# Nanobody design against a Rhizobium plasmid stabilization system protein

The target is a plasmid stabilization system protein from Rhizobium.

Target sequence: MRYTVRLSVAARDDVDALLNYLVPRAGEVAAQNYIDRLQTFLEGFQNFPKRGTVRGEIRDGLRIVGFERSLSIAFTVEGETVYILRIMSGGQELRLDEE

Starting nanobody, numbered sequentially along the chain: QVQLQESGGGLVQPGGSLRLSCAASGFFFTLYTMSWVRQAPGEGREWVSSINNNGNRTYYADSVKGRFTIARDNVKNTLYLLMDSLKSDDTAVYYCARGGGSDLGFGSWGQGTQVTVSS

All structures and binding outcomes described here are computed predictions rather than measurements.

## Mutant 1: L31F+G100D

In a word, the prediction for L31F+G100D is worse, and by a wide margin. In the starting nanobody, L31 in CDR1 rests against target L7, V15, Q39 and L42, while G100 in CDR3 grazes target E28 and Q32. The mutant has no reliable bound model. The larger ring may crowd the leucine's site, or the aspartate may repel target E28, but the effects cannot be separated. The starting sequence remains the working design.

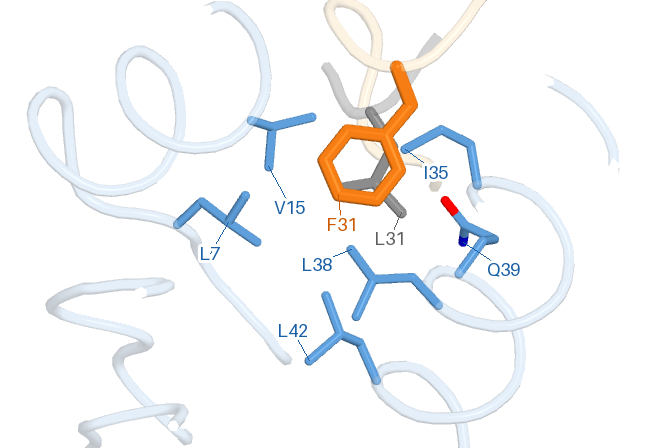
L31F among target L7, V15, I35, L38, Q39 and L42, with the old side chain gray, the new one orange and target residues blue. In every panel, a dashed line is a polar contact in that particular model; the text counts only contacts that most of the models share.

## Mutant 2: F28E

For the F28E mutant, predicted binding deteriorates sharply. F28 in CDR1 lies against target V5, Q39, L42 and E43, and its backbone hydrogen bonds to Q39. With glutamate here, the nanobody cannot be placed with confidence. The likely cause is that a charge replaces a ring on a partly hydrophobic patch, close to the target's acidic E43.

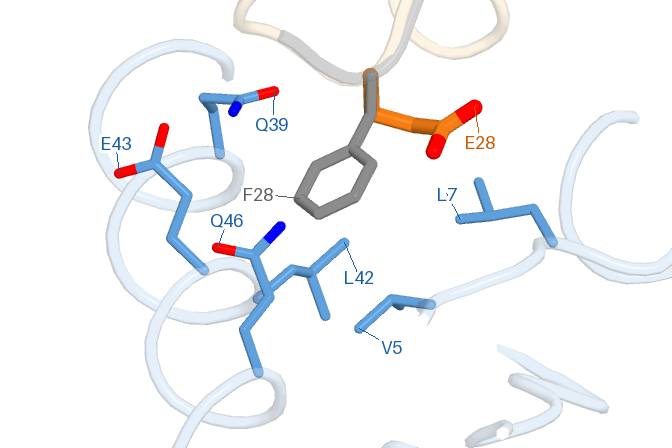
F28E, overlaid on the earlier design's pose, with target V5, Q39, L42 and E43.

## Mutant 3: F28W

The F28W mutant is predicted to bind the target better. Tryptophan keeps the phenylalanine's partners and the backbone hydrogen bond to target Q39, and its broader ring may cover the patch more fully.

Neighboring contacts also shift. Binder L31 trades target L7 and L42 for I35, and binder Y32 leaves target Q39. In CDR2, N52 settles against target D16 and N54 gains a hydrogen bond to target R12. F28W enters the working design.

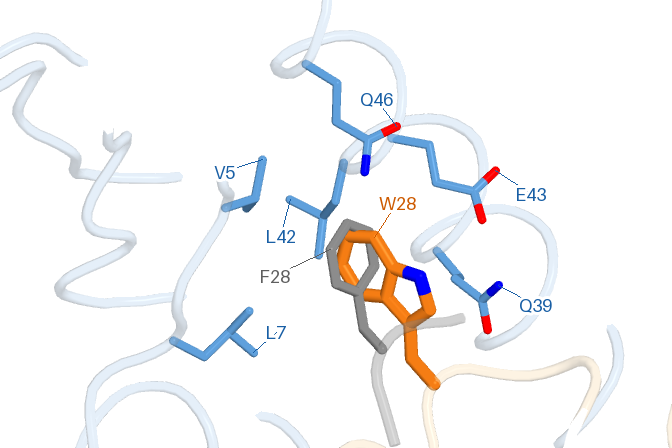
F28W beside target V5, L7, Q39, L42 and E43.

## Mutant 4: G100K

G100K has essentially no effect on predicted binding. The backbone at this CDR3 position hydrogen bonds to target E28 both before and after the replacement. Lysine also reaches target L19 and V23 and hydrogen bonds to N20. These additions bring no clear benefit, perhaps because ordering a long, flexible side chain offsets them, and the working design keeps glycine.

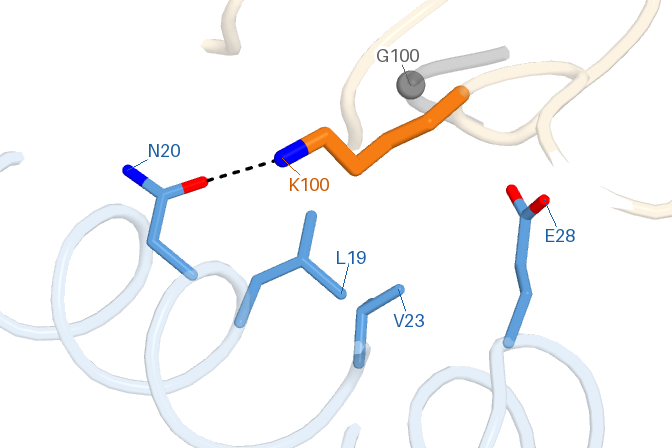
G100K with target L19, N20, V23 and E28.

## Mutant 5: N52T+N53S

The short verdict on N52T+N53S is much weaker predicted binding. Both CDR2 asparagines sit against target D16, with N52 hydrogen bonding to that residue and N53 to the backbone of target R12. No dependable complex emerges for the mutant. The shorter hydroxyl side chains may fail to reach these partners, though neither replacement can be blamed individually.

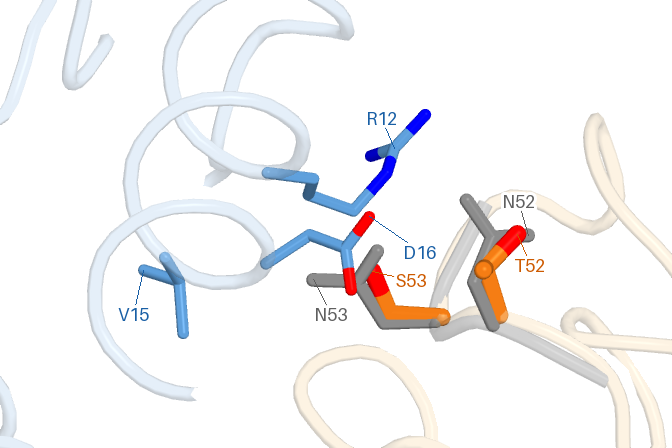
N52T+N53S, overlaid on the earlier design's pose, with target R12, V15 and D16.

## Mutant 6: Y32N+F106Y

For Y32N+F106Y, binding is expected to deteriorate. Y32 in CDR1 leans on target I35 and hydrogen bonds to D36, whereas asparagine bonds only to target Q32. Binder L31 also loses target I35. In CDR3, F106 has no stable contact, and tyrosine there merely brushes target Q32. Losing the Y32 ring and hydroxyl is therefore the more plausible cause.

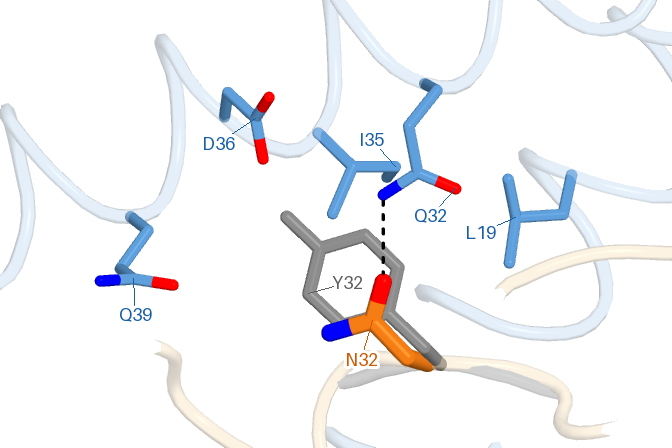
Y32N near target Q32, I35, D36 and Q39.

## Mutant 7: N52K

The N52K mutant is predicted to bind far worse. Lysine still touches target D16, but it exchanges the asparagine's hydrogen bond to that residue for one to target N20. Binder N54 also loses its bond to target R12. Despite the opposite charges, no salt bridge to D16 appears, which suggests that lysine is too long for this part of CDR2.

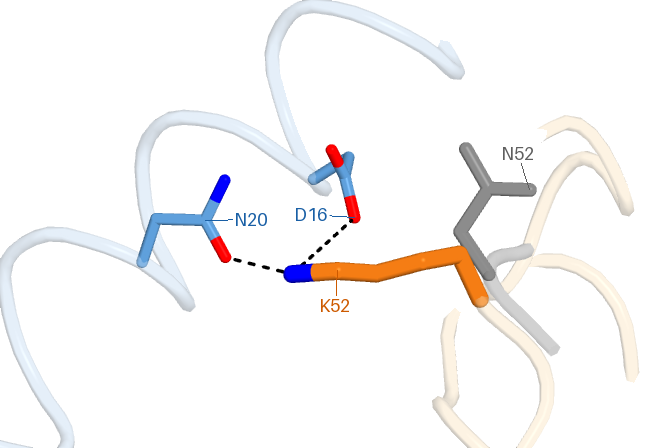
N52K with target D16 and N20.

## Mutant 8: N52S+D103N

N52S+D103N improves predicted binding. Serine gives up the hydrogen bond to target D16 and hardly touches it, but its CDR2 neighbors engage more closely. Binder N53 gains contact with target V15 and a hydrogen bond to the D16 backbone, while binder N54 now rests on D16. In CDR3, D103 has no lasting contact, whereas N103 lies against target E28 and V29.

The smaller serine may let CDR2 settle, and removing a negative charge may ease the approach to target E28. Either could outweigh the loss of the binder's L31 contact with target I35 and its N54 bond to target R12. Both replacements join F28W in the working design.

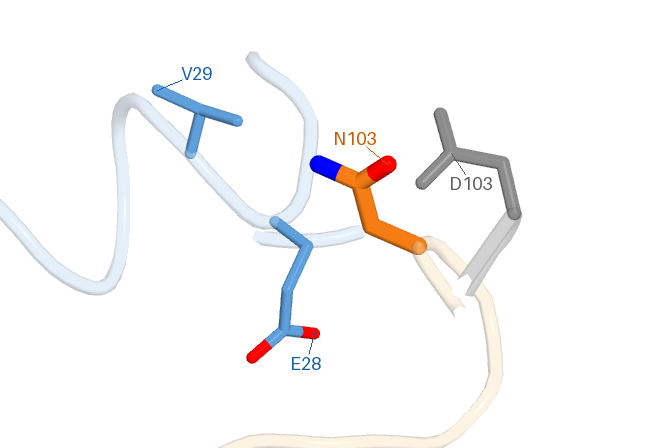
D103N with target E28 and V29, the old binder overlaid on the new pose.

## Mutant 9: W28F+G100H

In a word, the prediction for W28F+G100H is better. Returning to phenylalanine gives up target L7 but preserves the other contacts of position 28. Where G100 offers only a backbone hydrogen bond to target E28, histidine both bonds to E28 and packs against it. Binder S102 also gains a hydrogen bond to E28, binder Y32 regains target Q39, and binder R57 stops packing against target D16.

Since tryptophan is favored over phenylalanine in mutant 3, histidine is the likelier source of the gain, although it is not tested alone. The working design takes both replacements.

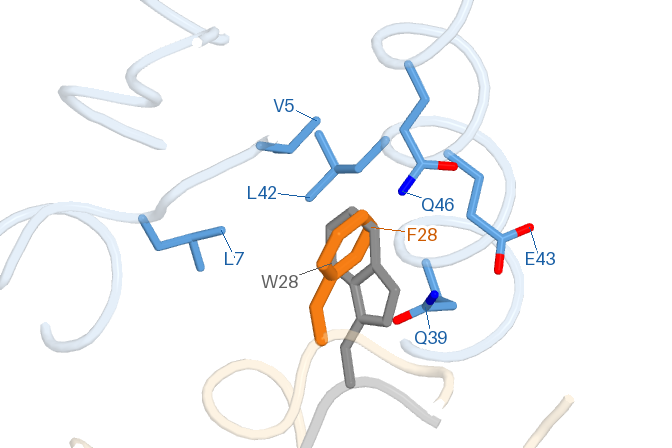
W28F beside target V5, L7, Q39, L42 and E43.

## Mutant 10: S52D+S102N

For S52D+S102N, modelled binding declines. Aspartate puts a negative charge next to target D16, where serine makes only light contact. Elsewhere in CDR2, N53 loses its bond to the D16 backbone and R57 leaves target N20. In CDR3, asparagine fails to keep the S102 hydrogen bond to target E28. Charge repulsion and the lost bonds may both contribute.

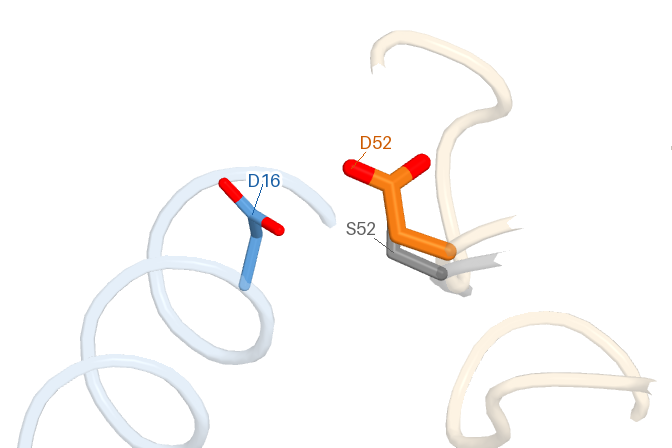
S52D next to target D16.

## Mutant 11: T30W

The T30W mutant is expected to bind much more weakly. T30 in CDR1 rests against target R12, while tryptophan abandons it for target L7 and L42. Binder F28 and L31 already cover that hydrophobic surface in the working design, so the bulky ring may compete with them for space.

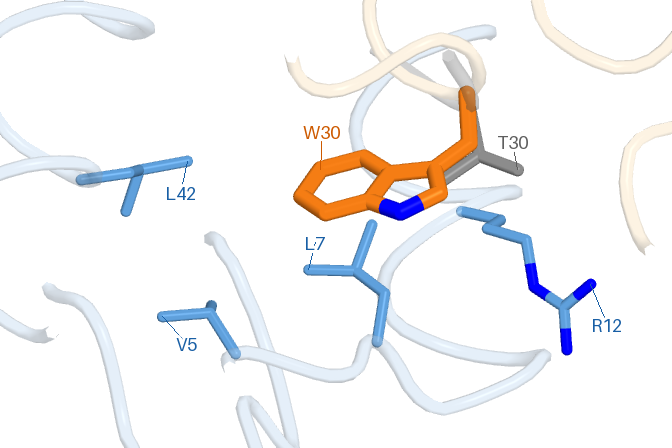
T30W with target V5, L7, R12 and L42.

## Mutant 12: R57M+H100N

R57M+H100N greatly weakens predicted binding. R57 in CDR2 forms a salt bridge with target D16, hydrogen bonds to its backbone and lies against target N20. Methionine keeps none of this, and binder N53 also loses target V15 and the D16 backbone. In CDR3, asparagine only skims target E28 and Q32, without the histidine's hydrogen bond. The hold on both acidic sites loosens at once, so each replacement's share is unknown.

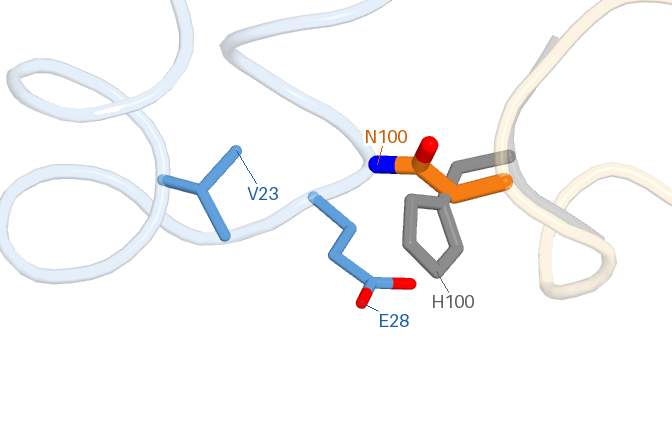
H100N with target V23 and E28.

## Mutant 13: S52N+H100G

Put briefly, the prediction for S52N+H100G, which restores two starting residues, is worse. Asparagine recovers its hydrogen bond to target D16, but binder N53 loses target V15 and the D16 backbone, and binder N54 lifts off D16. Glycine gives up the histidine's hold on target E28. This fits the idea that serine helps by making room for its neighbors, although removing histidine could also explain the decline.

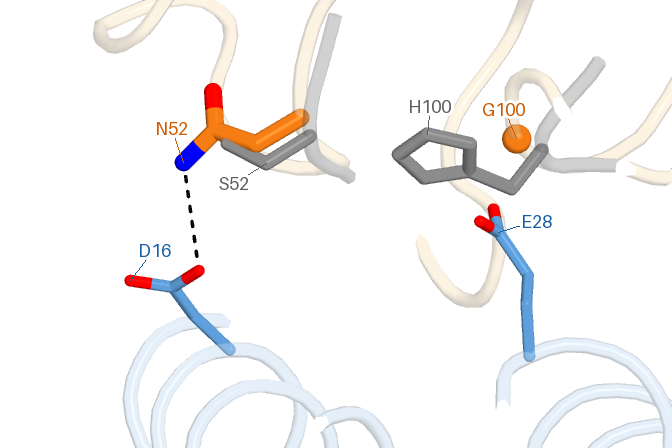
S52N+H100G with target D16 and E28.

## Mutant 14: N54W

For the N54W mutant, predicted binding falls steeply. N54 in CDR2 fits against target R12 and D16 and hydrogen bonds to D13. With tryptophan, no convincing bound arrangement is found. A large, mostly nonpolar ring probably suits neither the space nor the charges on this stretch of helix.

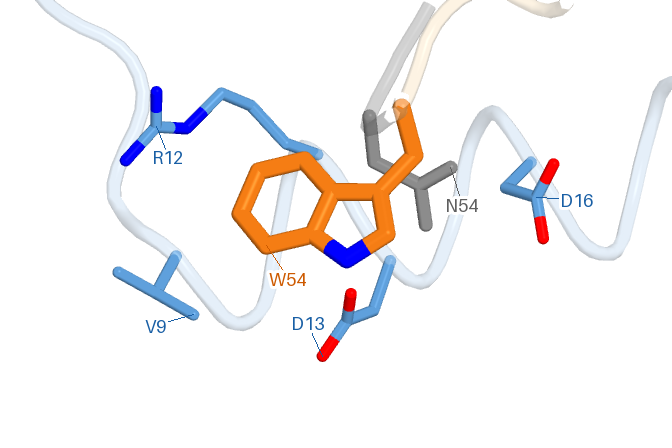
N54W near target V9, R12, D13 and D16.

## Mutant 15: T30V+L31F

The T30V+L31F mutant is computed to bind far worse. Valine keeps the threonine's contact with target R12 but lacks its hydroxyl. Phenylalanine keeps all the leucine's partners and adds target I35 and L38, so the local contacts do not explain the result.

Farther away, binder N53 loses target V15 and the D16 backbone, and binder S102 loses its bond to target E28. The ring may push the other loops out of position. That would agree with mutant 1, but neither mutant isolates L31F.

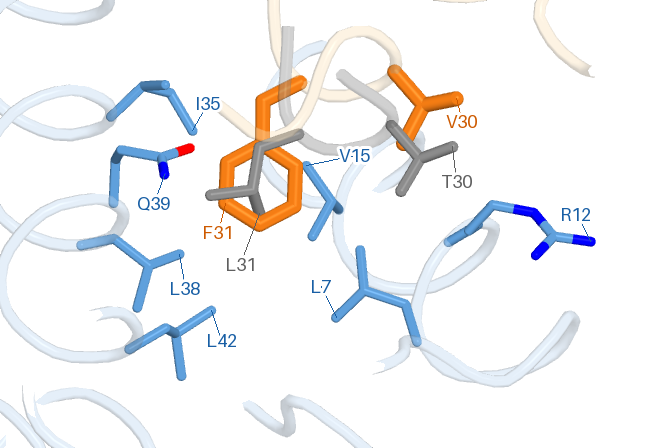
T30V+L31F among target L7, R12, V15, I35, L38, Q39 and L42.

## Mutant 16: R98L

R98L weakens predicted binding. R98 in CDR3 forms a salt bridge with target D36, whereas the shorter, uncharged leucine finds no consistent partner. No other contact is lost, which points to the salt bridge itself as a useful part of the interface.

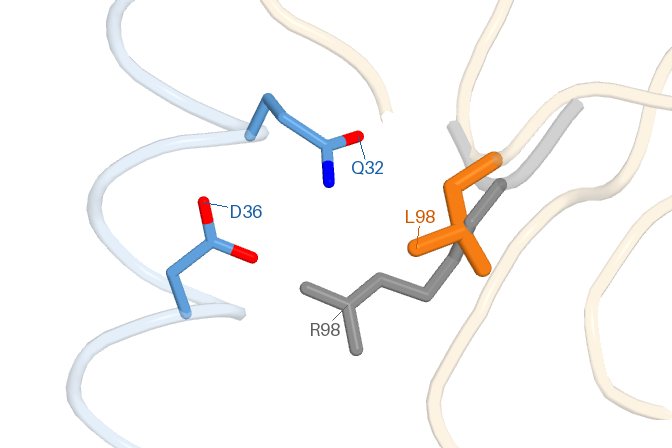
R98L with target Q32 and D36.

## Mutant 17: Y32L

In short, the prediction for Y32L is much worse. The CDR1 tyrosine lies across target Q32, I35 and Q39 and hydrogen bonds to D36. With leucine, the nanobody's placement becomes uncertain. Together with mutant 6, this suggests that the site needs the ring's reach and perhaps its hydroxyl, beyond hydrophobicity alone. The working design keeps tyrosine.

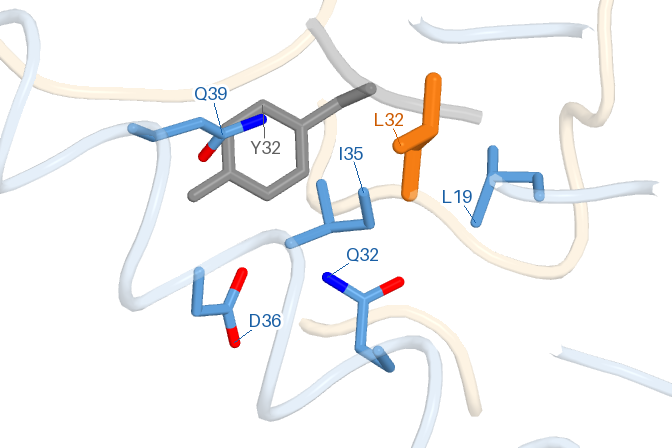
Y32L near target Q32, I35, D36 and Q39.

## Final design

The best design is mutant 9, which differs from the start by N52S+G100H+D103N, with position 28 back at phenylalanine. It is predicted to bind far better than the starting nanobody, and its interface is modelled with confidence.

Final sequence: QVQLQESGGGLVQPGGSLRLSCAASGFFFTLYTMSWVRQAPGEGREWVSSISNNGNRTYYADSVKGRFTIARDNVKNTLYLLMDSLKSDDTAVYYCARGHGSNLGFGSWGQGTQVTVSS

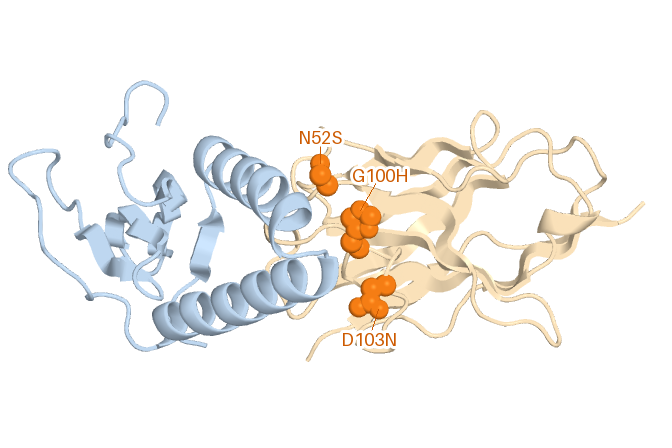
The final complex, with the target pale blue, the binder pale orange and the side chains that differ from the start as orange spheres.

## What this target wants from a binder

In CDR1, the predictions favor hydrophobic side chains of the right size. These are phenylalanine or tryptophan at 28 over target V5 and L42, leucine at 31 against target L7 and V15, and tyrosine at 32 spanning target I35 and D36. Threonine suits position 30, beside target R12.

Around the target's acidic residues, they favor polar and basic partners. In CDR2, N53, N54 and R57 engage the target helix from R12 to N20, alongside a small serine at 52. In CDR3, R98 pairs with target D36, H100 and S102 hydrogen bond to target E28, and a neutral N103 rests on target V29. The support for S52, H100 and N103 comes only from paired replacements.

The predictions disfavor acidic side chains facing target E43 and probably D16 and E28, long or bulky ones at binder positions 30, 52, 54 and probably 31, and the removal of binder Y32 or R98. Added contacts alone do not ensure better predicted binding, especially when existing hydrogen bonds are lost along the way.